# Recognition of a Bacterial Acetyltransferase by a Nanobody

The site on this bacterial acetyltransferase posed a problem of mixed chemistry. Its strands and loops placed aliphatic and aromatic side chains beside acids and bases, so a binder had to cover nonpolar surface without stranding the neighboring charges away from water. All structures and binding effects described here, however plausible, were computed and not measured.

Target sequence: MKNSLILIGGGGHCKSCIDVIEQEGRFAIAGILDKTELVGARILDYPIIGTDEEIPRLVPDHYFLITVGQIKSPSTRLAIYTKLKETGARIATIVSPRAYLSSHARLGEGSIIMHGATINAGATIGNNCIINSHALVEHDAIIHDHCHIATGAIINGGVAVYEQTFIGSRVMTREYITIGAESFVAGGMNIYRDLPKQSRVTPS

Starting nanobody, 116 residues: QVQLQESGGGLVQPGGSLRLSCAASGDISSLISMGWYRQSPGKQRELVATILASGFTAHVYSVKGRFTISRENAKNAWYLQMNSLKPEDTGVYYCHAFFEGGRQSWGQGTQVTVSS

In silico complex, binder last:
């Protein structure tokens, strides 16, 4: 019997996570937690069985994965991660079999590496991160906790992305720059220099 | 192939009780959860209660405190005790099993009618 897994968040990102989890094959998804009014709905045939108030009752027998996306703010994922840690929950780390994760890279608790992503030698991925489909994290790059590196983004060698940062789809960075914490970089942007904390980079 | 057979439906007055049973035949070693679903007239099939392999139970808000899902491991049987029945509980009740690998089994359904 595979380890049992509870997902927290039943939106569109949850659908993508389910596919990765099924392909990796280490866990059996037992149910999803979301808002009270959504209990009874099904996401790819998996039921929403309760709210996050049920977490303490589920901890003894289940692993957890946060499947809430990070589009506008990291705050929801961060709050759930904090609650899971406070209850002593076991938090799954998920890696697509279609991704490449170097044996010389490190990957933190609760992070998910989606299909086609590449994590090269010497890279570090923190806790509770989303490394989305076909993203590239190059050698010696550091992605700190609670970040989302979106679809097809390229984080070049030696780049540091500080916590709670969103890097949009198909963003490309120069090597050896720093992107400060709590930053937002819109999709398609090229980043050639250090960005301070709480930067917001959008098309003009 | 796992087959599910429901029993225990029927006609009952408001405030009454019924106990639904679901018997599973076949190999249930990969079972993740059992559930009861219902389909009310004009509505989609909806979850009523579920029991995970761990023994954790969940009930939707509209039946919480009135319905109780349980299991009897020795018989490969699951139950839905329905108390304080209301006319809005009327519908066809289905037993559902969910297995590793995404396989599912459904029973044929049993009618529950709550009417004065």
């Amino acid at each position: 019997m595979k380890n049992s897994l509870i997902l927290i968040g039943g939106g569109g990102h949850c659908k993508s996570c389910i596919d990765v989890i099924e392909q990796e094959g280490r866990f059996a998804i037992a149910g999803i937690l979301d808002k009270t009014e959504l209990v009874g709905a099904r996401i790819l045939d998996y039921p929403i069985i309760g709210t996050d108030e049920e977490i303490p009752r589920l901890v003894p027998d289940h692993y957890f994965l946060i499947t809430v996306g990070q589009i506008k703010s990291p705050s929801t994922r961060l709050a759930i991660y904090t609650k899971l840690k406070e209850t002593g929950a076991r938090i799954a780390t998920i890696v697509s079999p279609r991704a490449y994760l170097s044996s010389h890279a490190r990957l933190g608790e609760g992070s998910i590496i989606m299909h086609g992503a590449t994590i090269n030698a010497g890279a570090t991925i923190g806790n509770n991160c989303i490394i989305n489909s076909h993203a590239l994290v190059e050698h010696d790059a550091i992605i700190h906790d609670h970040c989302h590196i979106a679809t097809g983004a390229i984080i070049n060698g030696g780049v540091a992305v500080y916590e709670q940062t969103f890097i949009g789809s198909r963003v490309m960075t120069r090597e050896y720059i720093t992107i400060g914490a709590e930053s937002f970089v819109a999709g398609g942007m090229n980043i050639y220099r250090d960005l301070p904390k709480q930067s917001r980079v959008t098309p003009s | 192939q796992v087959q599910l057979q429901e029993s225990g439906g029927g006609l009952v007055q408001p405030g009454g009780s019924l106990r639904l049973s679901c018997a599973a035949s076949g190999d249930i070693s990969s079972l993740i959860s059992m559930g009861w679903y219902r389909q009310s007239p004009g509505k989609q099939r909806e979850l009523v209660a579920t029991i995970l392999a761990s023994g954790f139970t969940a009930h939707v808000y509209s039946v919480k405190g009135r319905f109780t899902i349980s299991r009897e491991n020795a018989k490969n049987a699951w139950y839905l005790q329905m108390n304080s029945l209301k006319p809005e509980d009327t519908g066809v009740y289905y037993c559902h099993a969910f297995f590793e690998g995404g396989r599912q089994s459904w029973g044929q359904g049993t009618q529950v009618t709550v009417s004065s």

Numbering runs sequentially along each chain and follows no antibody scheme. At the start, the binder's CDR2 gathered T50, F56 and A58 around the target's I49, while L52 and the CDR1 residue I32 met the target's A30. In CDR3, F98 lay against the target's Y46, E100 met its N-terminus, and Q104 hydrogen-bonded to its R42 and D45. Framework residues Y37, L47 and V60 touched the target's R42, G40 and V39, respectively.

Each design was made by substituting binder residues in the incumbent, the best design up to that point, and was compared with it.

## 1. L31Q+S54N+E100R

Predicted binding strength for L31Q+S54N+E100R was far lower than for the incumbent, and no reliable pose emerged. L31 had grazed the target's M1, and S54 had rested on its D61. E100 had packed against the target's M1 and K2 and hydrogen-bonded to the K2 backbone. Reversing a charge beside that lysine was plausibly unfavorable, although the substitutions could not be judged separately.

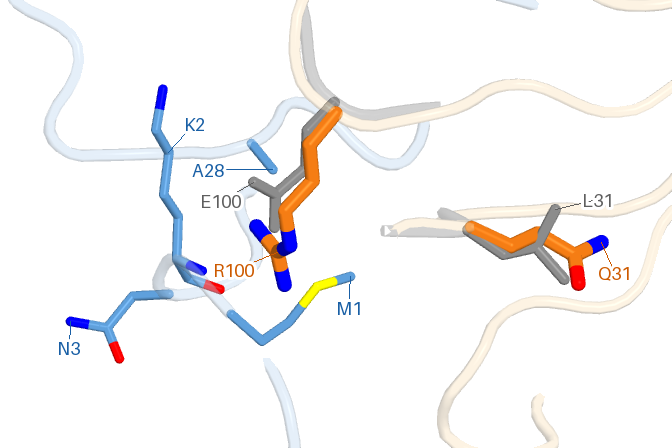
E100R and L31Q laid onto the earlier pose near target M1, K2 and A28, with old side chains gray, new ones orange and target residues blue. Dashes in these pictures mark polar contacts in a single prediction; the discussion ignores those that don't recur across predictions.

## 2. F56S+T57E+Q104G

With F56S+T57E+Q104G, the binder was predicted to hold the target far more loosely. The F56 ring had spanned the target's I49, E54, R57 and L58, a surface too broad for serine. Glycine removed the amide that had bonded to the target's R42 and D45, whereas T57 had been marginal. No dependable pose remained.

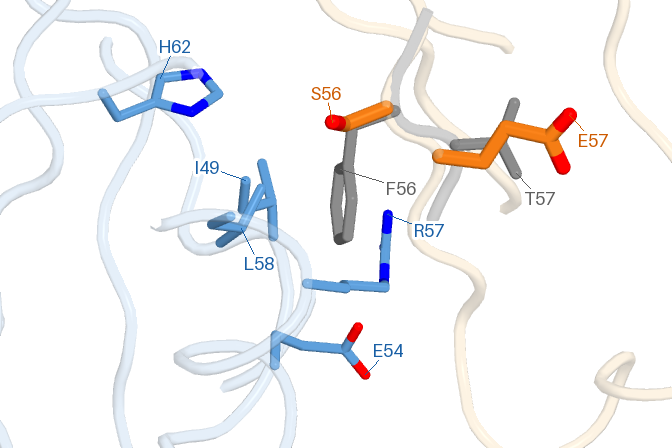
F56S and T57E near target I49, E54, R57 and L58.

## 3. T57I+F98H+E100R

The T57I+F98H+E100R design, built from the incumbent, was predicted to be much the weaker binder. I57 only skimmed the target's R57, as threonine had, and H98 still met its Y46. R100 packed against the target's M1, K2 and A28 but lacked the backbone hydrogen bond, and Q104 lost its bond to R42. Packing apparently did not compensate for the missing polar interactions.

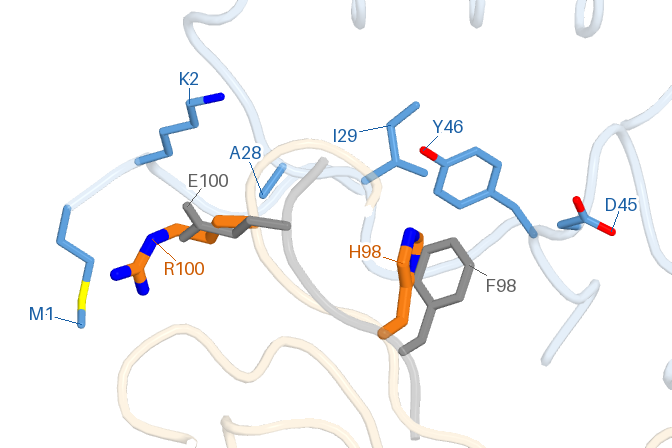
E100R and F98H near target M1, K2, A28 and Y46.

## 4. F56R+E100K+R103P

The computed effect of F56R+E100K+R103P was much weaker binding, with no settled pose. The design put positive charges near the target's R57 and K2, in place of a packed ring and a hydrogen-bond acceptor. R103 had made no steady contact, but proline could have distorted CDR3.

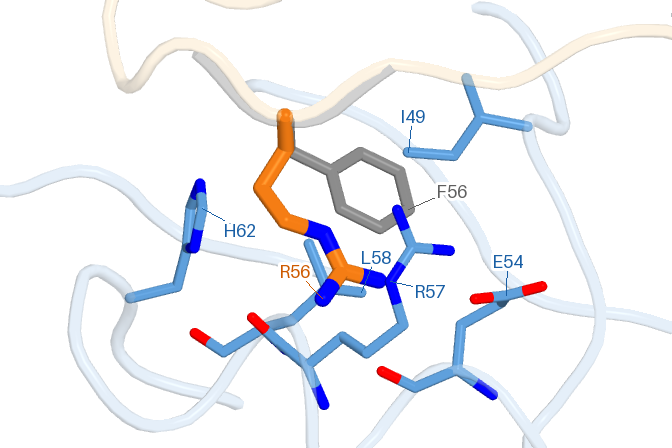
F56R laid onto the earlier pose near target I49, E54, R57 and L58.

## 5. S54N+E100Y

Were the binder to take on S54N+E100Y, the expected result would be a large loss of binding. Asparagine enlarged the residue beside the target's D61, and tyrosine removed the carboxylate beside its K2. The binder could not be placed reliably. Since a neutral replacement at 100 also fared badly, charge repulsion seemed an incomplete explanation, though S54N confounded the comparison.

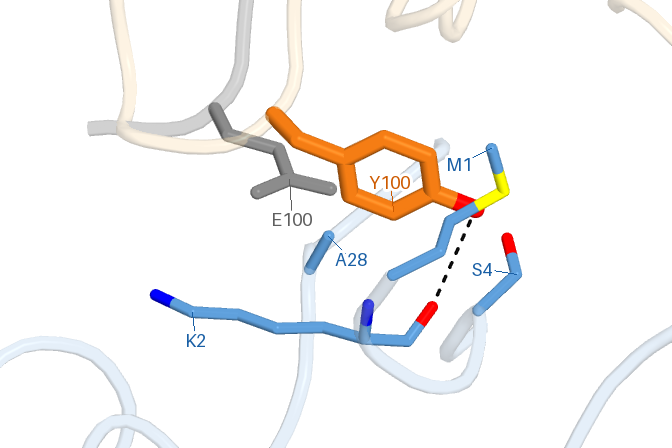
E100Y near target M1, K2 and A28.

## 6. S29R+A58T

The S29R+A58T design engaged the target far less strongly than the incumbent in the prediction. R29 found no steady partner where serine had brushed the target's M1. T58 kept alanine's packing on the target's I49 and added a hydrogen bond to its backbone, while L52 also reached I49. Meanwhile E100 lost its bond to the target's K2, suggesting that local gains had come with a costly shift elsewhere.

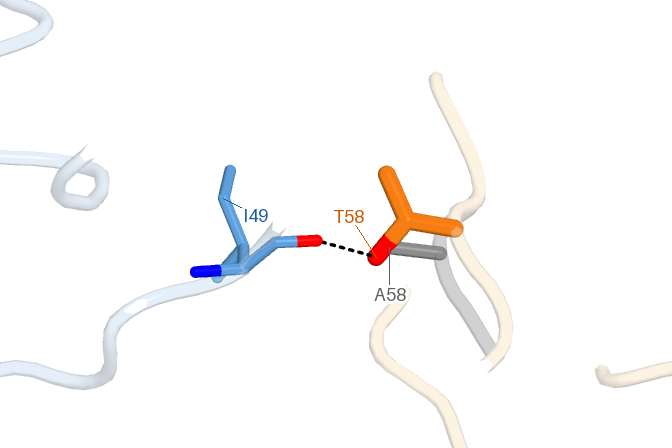
A58T beside target I49.

## 7. I32F+T57E+F98Y

Computed binding strength for I32F+T57E+F98Y fell far below the incumbent's, and the pose became uncertain. I32 had fitted against the target's A28 and A30, where a phenyl ring may have been too bulky. F98Y added a hydroxyl near the target's Y46, and any attraction between E57 and the target's R57 failed to rescue the combination.

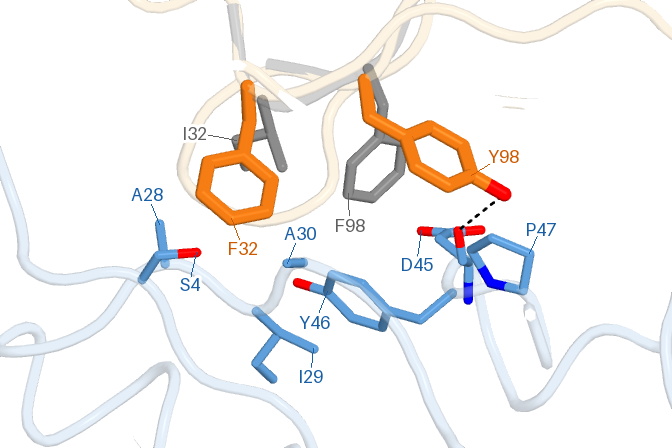
I32F and F98Y near target A28, A30 and Y46.

## 8. S30D+L31Y+F98Y

Once S30D+L31Y+F98Y was introduced, the modelled binder gripped the target much more loosely, with no clear orientation. S30 and L31 had made only glancing contact with the target's M1, so lost packing there explained little. The recurring tyrosine at 98 was suspect, since a hydroxyl is costly to bury without a partner.

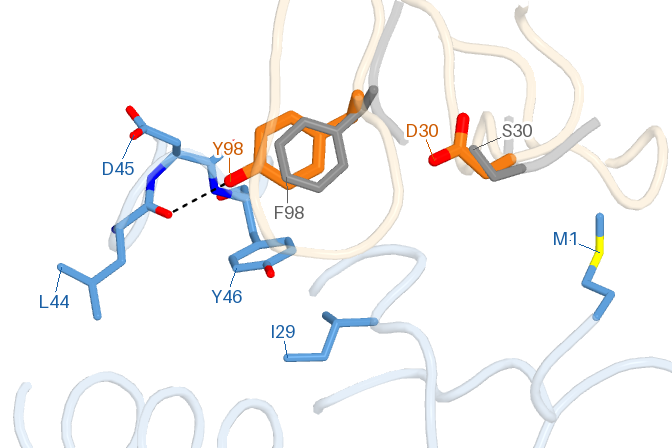
F98Y and S30D near target M1, D45 and Y46.

## 9. S30Y+S54V

Derived from the incumbent, S30Y+S54V was by far the weaker binder in the calculation and lacked a trustworthy pose. Tyrosine added bulk near the target's M1, while valine put a branched hydrocarbon beside its D61. That acid may have preferred serine's small, polar side chain, an inference consistent with the S54N designs.

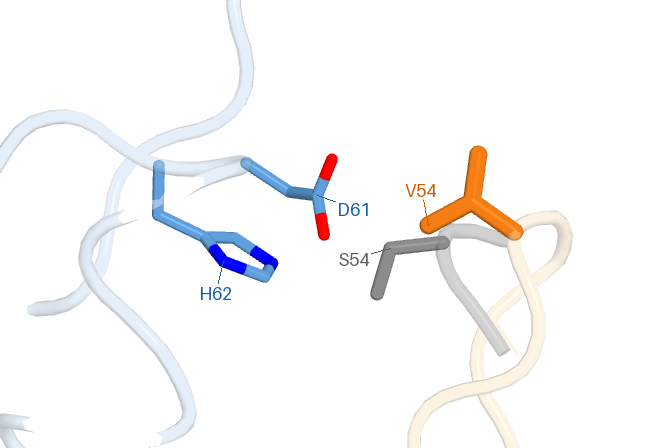
S54V laid onto the earlier pose near target D61 and H62.

## 10. L52I+F98H

The predicted effect of L52I+F98H was a steep weakening of binding, and no pose could be assigned securely. L52 had packed on the target's A30, and isoleucine moved its branch closer to the backbone. Histidine made the partner of the target's Y46 more polar. Because H98 had been compatible with a pose in design 3, shape at 52 may have mattered.

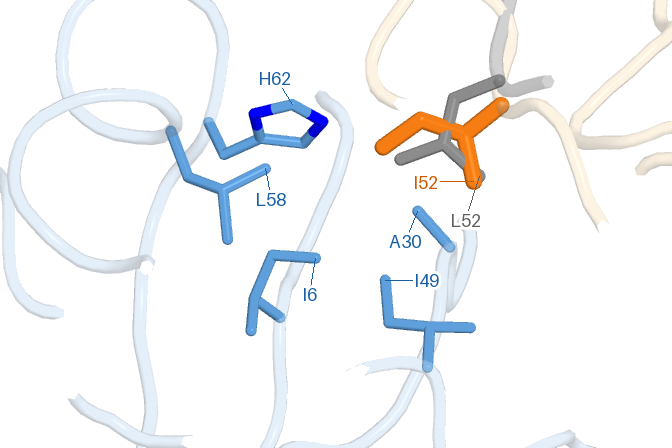
L52I near target A30, I49 and L58.

## 11. F98V+Q104K

If the binder took on F98V+Q104K, a loss of binding would be expected, though a milder one than in the preceding designs. V98 still packed on the target's Y46. K104 touched the target's D45 and Y46 and formed a salt bridge with its E22, but gave up glutamine's hydrogen bonds to R42 and D45. The ion pair apparently did not repay those losses, the smaller side chain at 98, or both.

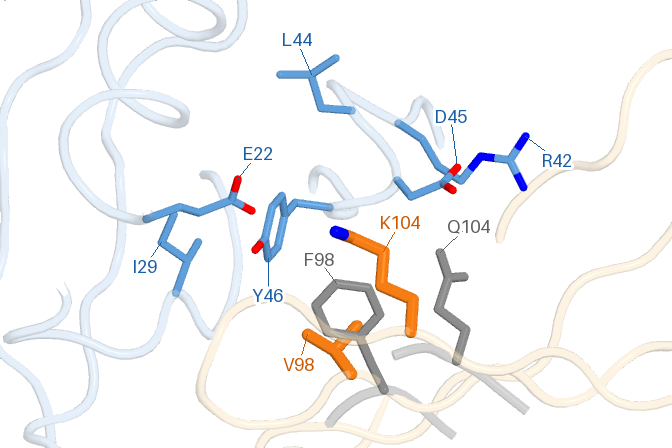
Q104K and F98V near target E22, R42, D45 and Y46.

## 12. L31H+L52W

The L31H+L52W design was predicted to engage the target much less strongly than the incumbent, and its placement was unresolved. L31 had hardly touched the target's M1. The likelier difficulty was fitting an indole where L52 had met the target's A30, although neither substitution was tested alone.

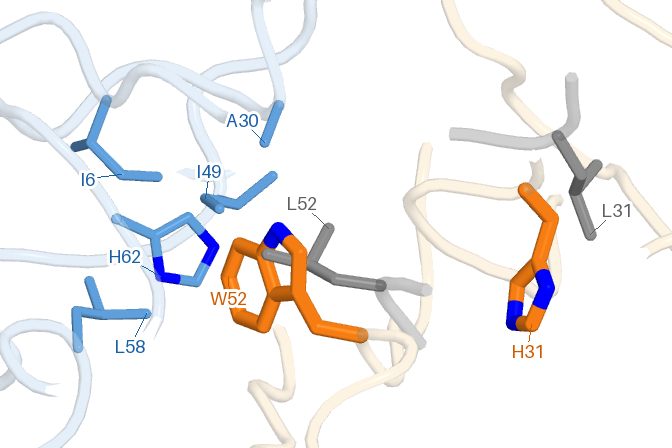
L52W and L31H near target A30, I49 and H62.

## 13. S30N+I32V

Predicted binding strength for S30N+I32V was higher than for the incumbent, which it replaced. N30 grazed the target's M1 as serine had. V32 kept isoleucine's contact with the target's A30 but no longer packed on A28. No added contact explained the gain; a smaller residue at 32 may have allowed easier seating, consistent with the poor showing of the I32F design.

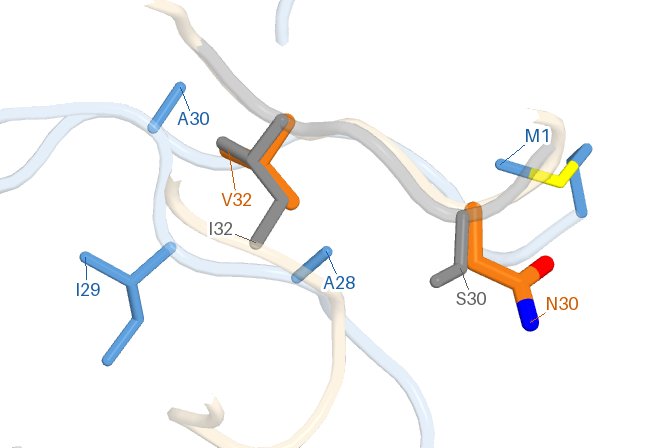
I32V and S30N near target M1, A28 and A30.

## 14. F56L+T57I+G102S

With F56L+T57I+G102S, the binder was computed to hold the target far more loosely and had no reliable pose. T57 and G102 had only skirted the target's R57 and Y46, respectively. Leucine preserved hydrophobicity at 56 but lacked the flat face that had covered the target's I49, E54, R57 and L58, so nonpolar character alone was perhaps insufficient.

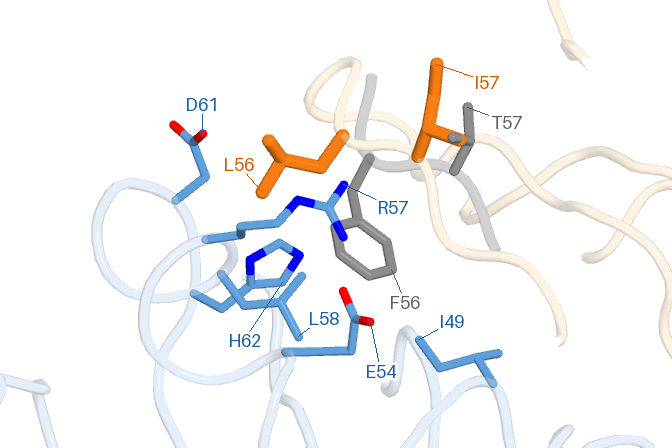
F56L and T57I near target I49, E54, R57 and L58.

## 15. F56V+F98Y

The F56V+F98Y design, made from the incumbent, was predicted to be much the weaker binder, with its orientation undetermined. Valine offered still less surface to the target's patch around I49. F98 had by now packed on both D45 and Y46 of the target, and a hydroxyl may have crowded them. Both positions had featured in earlier losses, so the cause remained ambiguous.

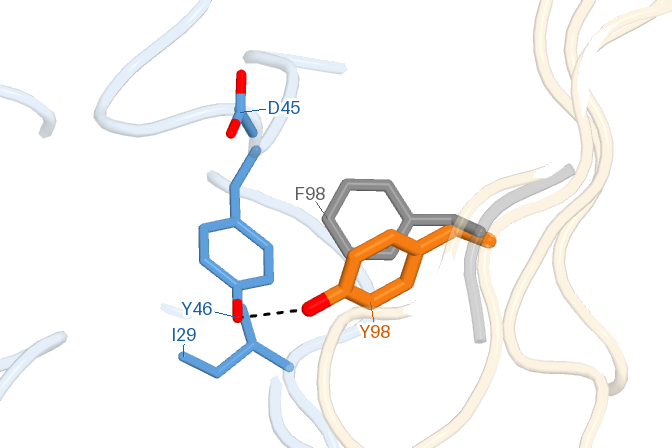
F98Y near target I29, D45 and Y46.

## 16. N30W+F98L

The modelled effect of N30W+F98L was stronger binding, and this design became the incumbent. W30 packed against the target's M1, which asparagine had merely brushed. L98 retained the contact with the target's Y46 while leaving D45, showing that an aromatic partner was not required. Leucine may have supplied more reach than valine without the polarity of histidine or tyrosine, but either substitution could have produced the gain.

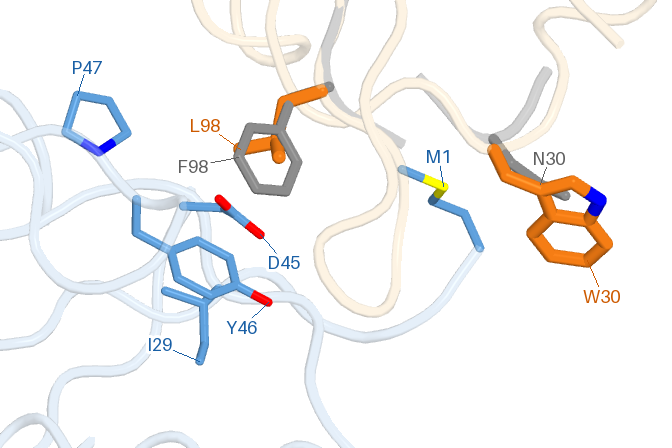
F98L and N30W near target M1, D45 and Y46.

## 17. T50Y+L52Y+G101L

Were the binder to acquire T50Y+L52Y+G101L, the predicted result would be a severe loss of binding. T50 had packed on the target's I49 and L52 on its A30, while G101 had lain lightly against its E22 and Y46. Every substitution added bulk, and the absence of a dependable pose was consistent with crowding.

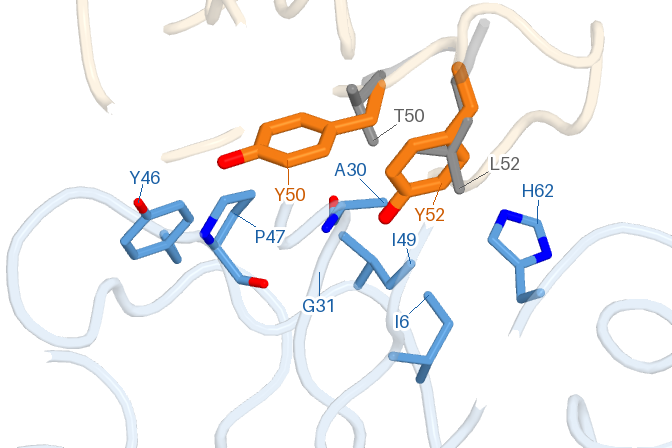
L52Y and T50Y laid onto the earlier pose near target A30, P47 and I49.

## 18. W30N+L31I+G102R

The W30N+L31I+G102R design was predicted to engage the target more strongly than the incumbent and succeeded it. Returning to N30 gave up tryptophan's packing on the target's M1, which I31, like leucine, only grazed. G102 had offered a backbone hydrogen bond to the target's Y46. R102 instead formed salt bridges with the target's E22 and D45 and packed on D45 and Y46. This charge complementarity was the likeliest source of the gain, and unlike K104 it left Q104 in place, but it was never isolated.

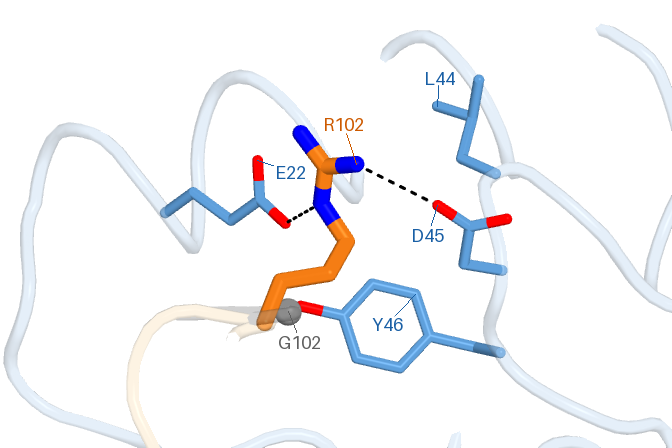
G102R near target E22, D45 and Y46.

## What the target favored

Design 18 was the best overall, carrying S30N+L31I+I32V+F98L+G102R relative to the start. It had a confidently modelled interface and was predicted to bind far better than the starting nanobody.

Final sequence: QVQLQESGGGLVQPGGSLRLSCAASGDISNIVSMGWYRQSPGKQRELVATILASGFTAHVYSVKGRFTISRENAKNAWYLQMNSLKPEDTGVYYCHALFEGRRQSWGQGTQVTVSS

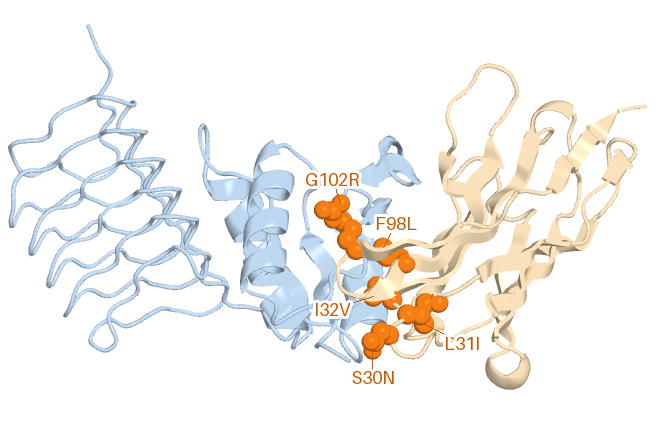
The final complex, with the target pale blue, the binder pale orange and side chains differing from the start as orange spheres.

The predictions favored preserving CDR2: the aromatic F56 across the target's I49, E54, R57 and L58, compact T50 and A58 against I49, L52 between A30 and I49, and a small, polar S54 beside D61. In CDR1, they favored a modest aliphatic residue, V32, against the target's A30, while packing from position 30 onto M1 appeared dispensable. The framework's Y37, L47 and Y61 completed the interface against the target's R42, G40 and T36, though their requirements went untested.

In CDR3, the predictions favored nonpolar L98 against the target's Y46, acidic E100 bonded to its K2 backbone, basic R102 paired with its E22 and D45, and the Q104 amide bonded to D45. With the caution that substitutions always came in groups, they argued against replacing F56 or E100, enlarging 50 or 54, reshaping L52, and placing a ring at 32 or a polar ring at 98.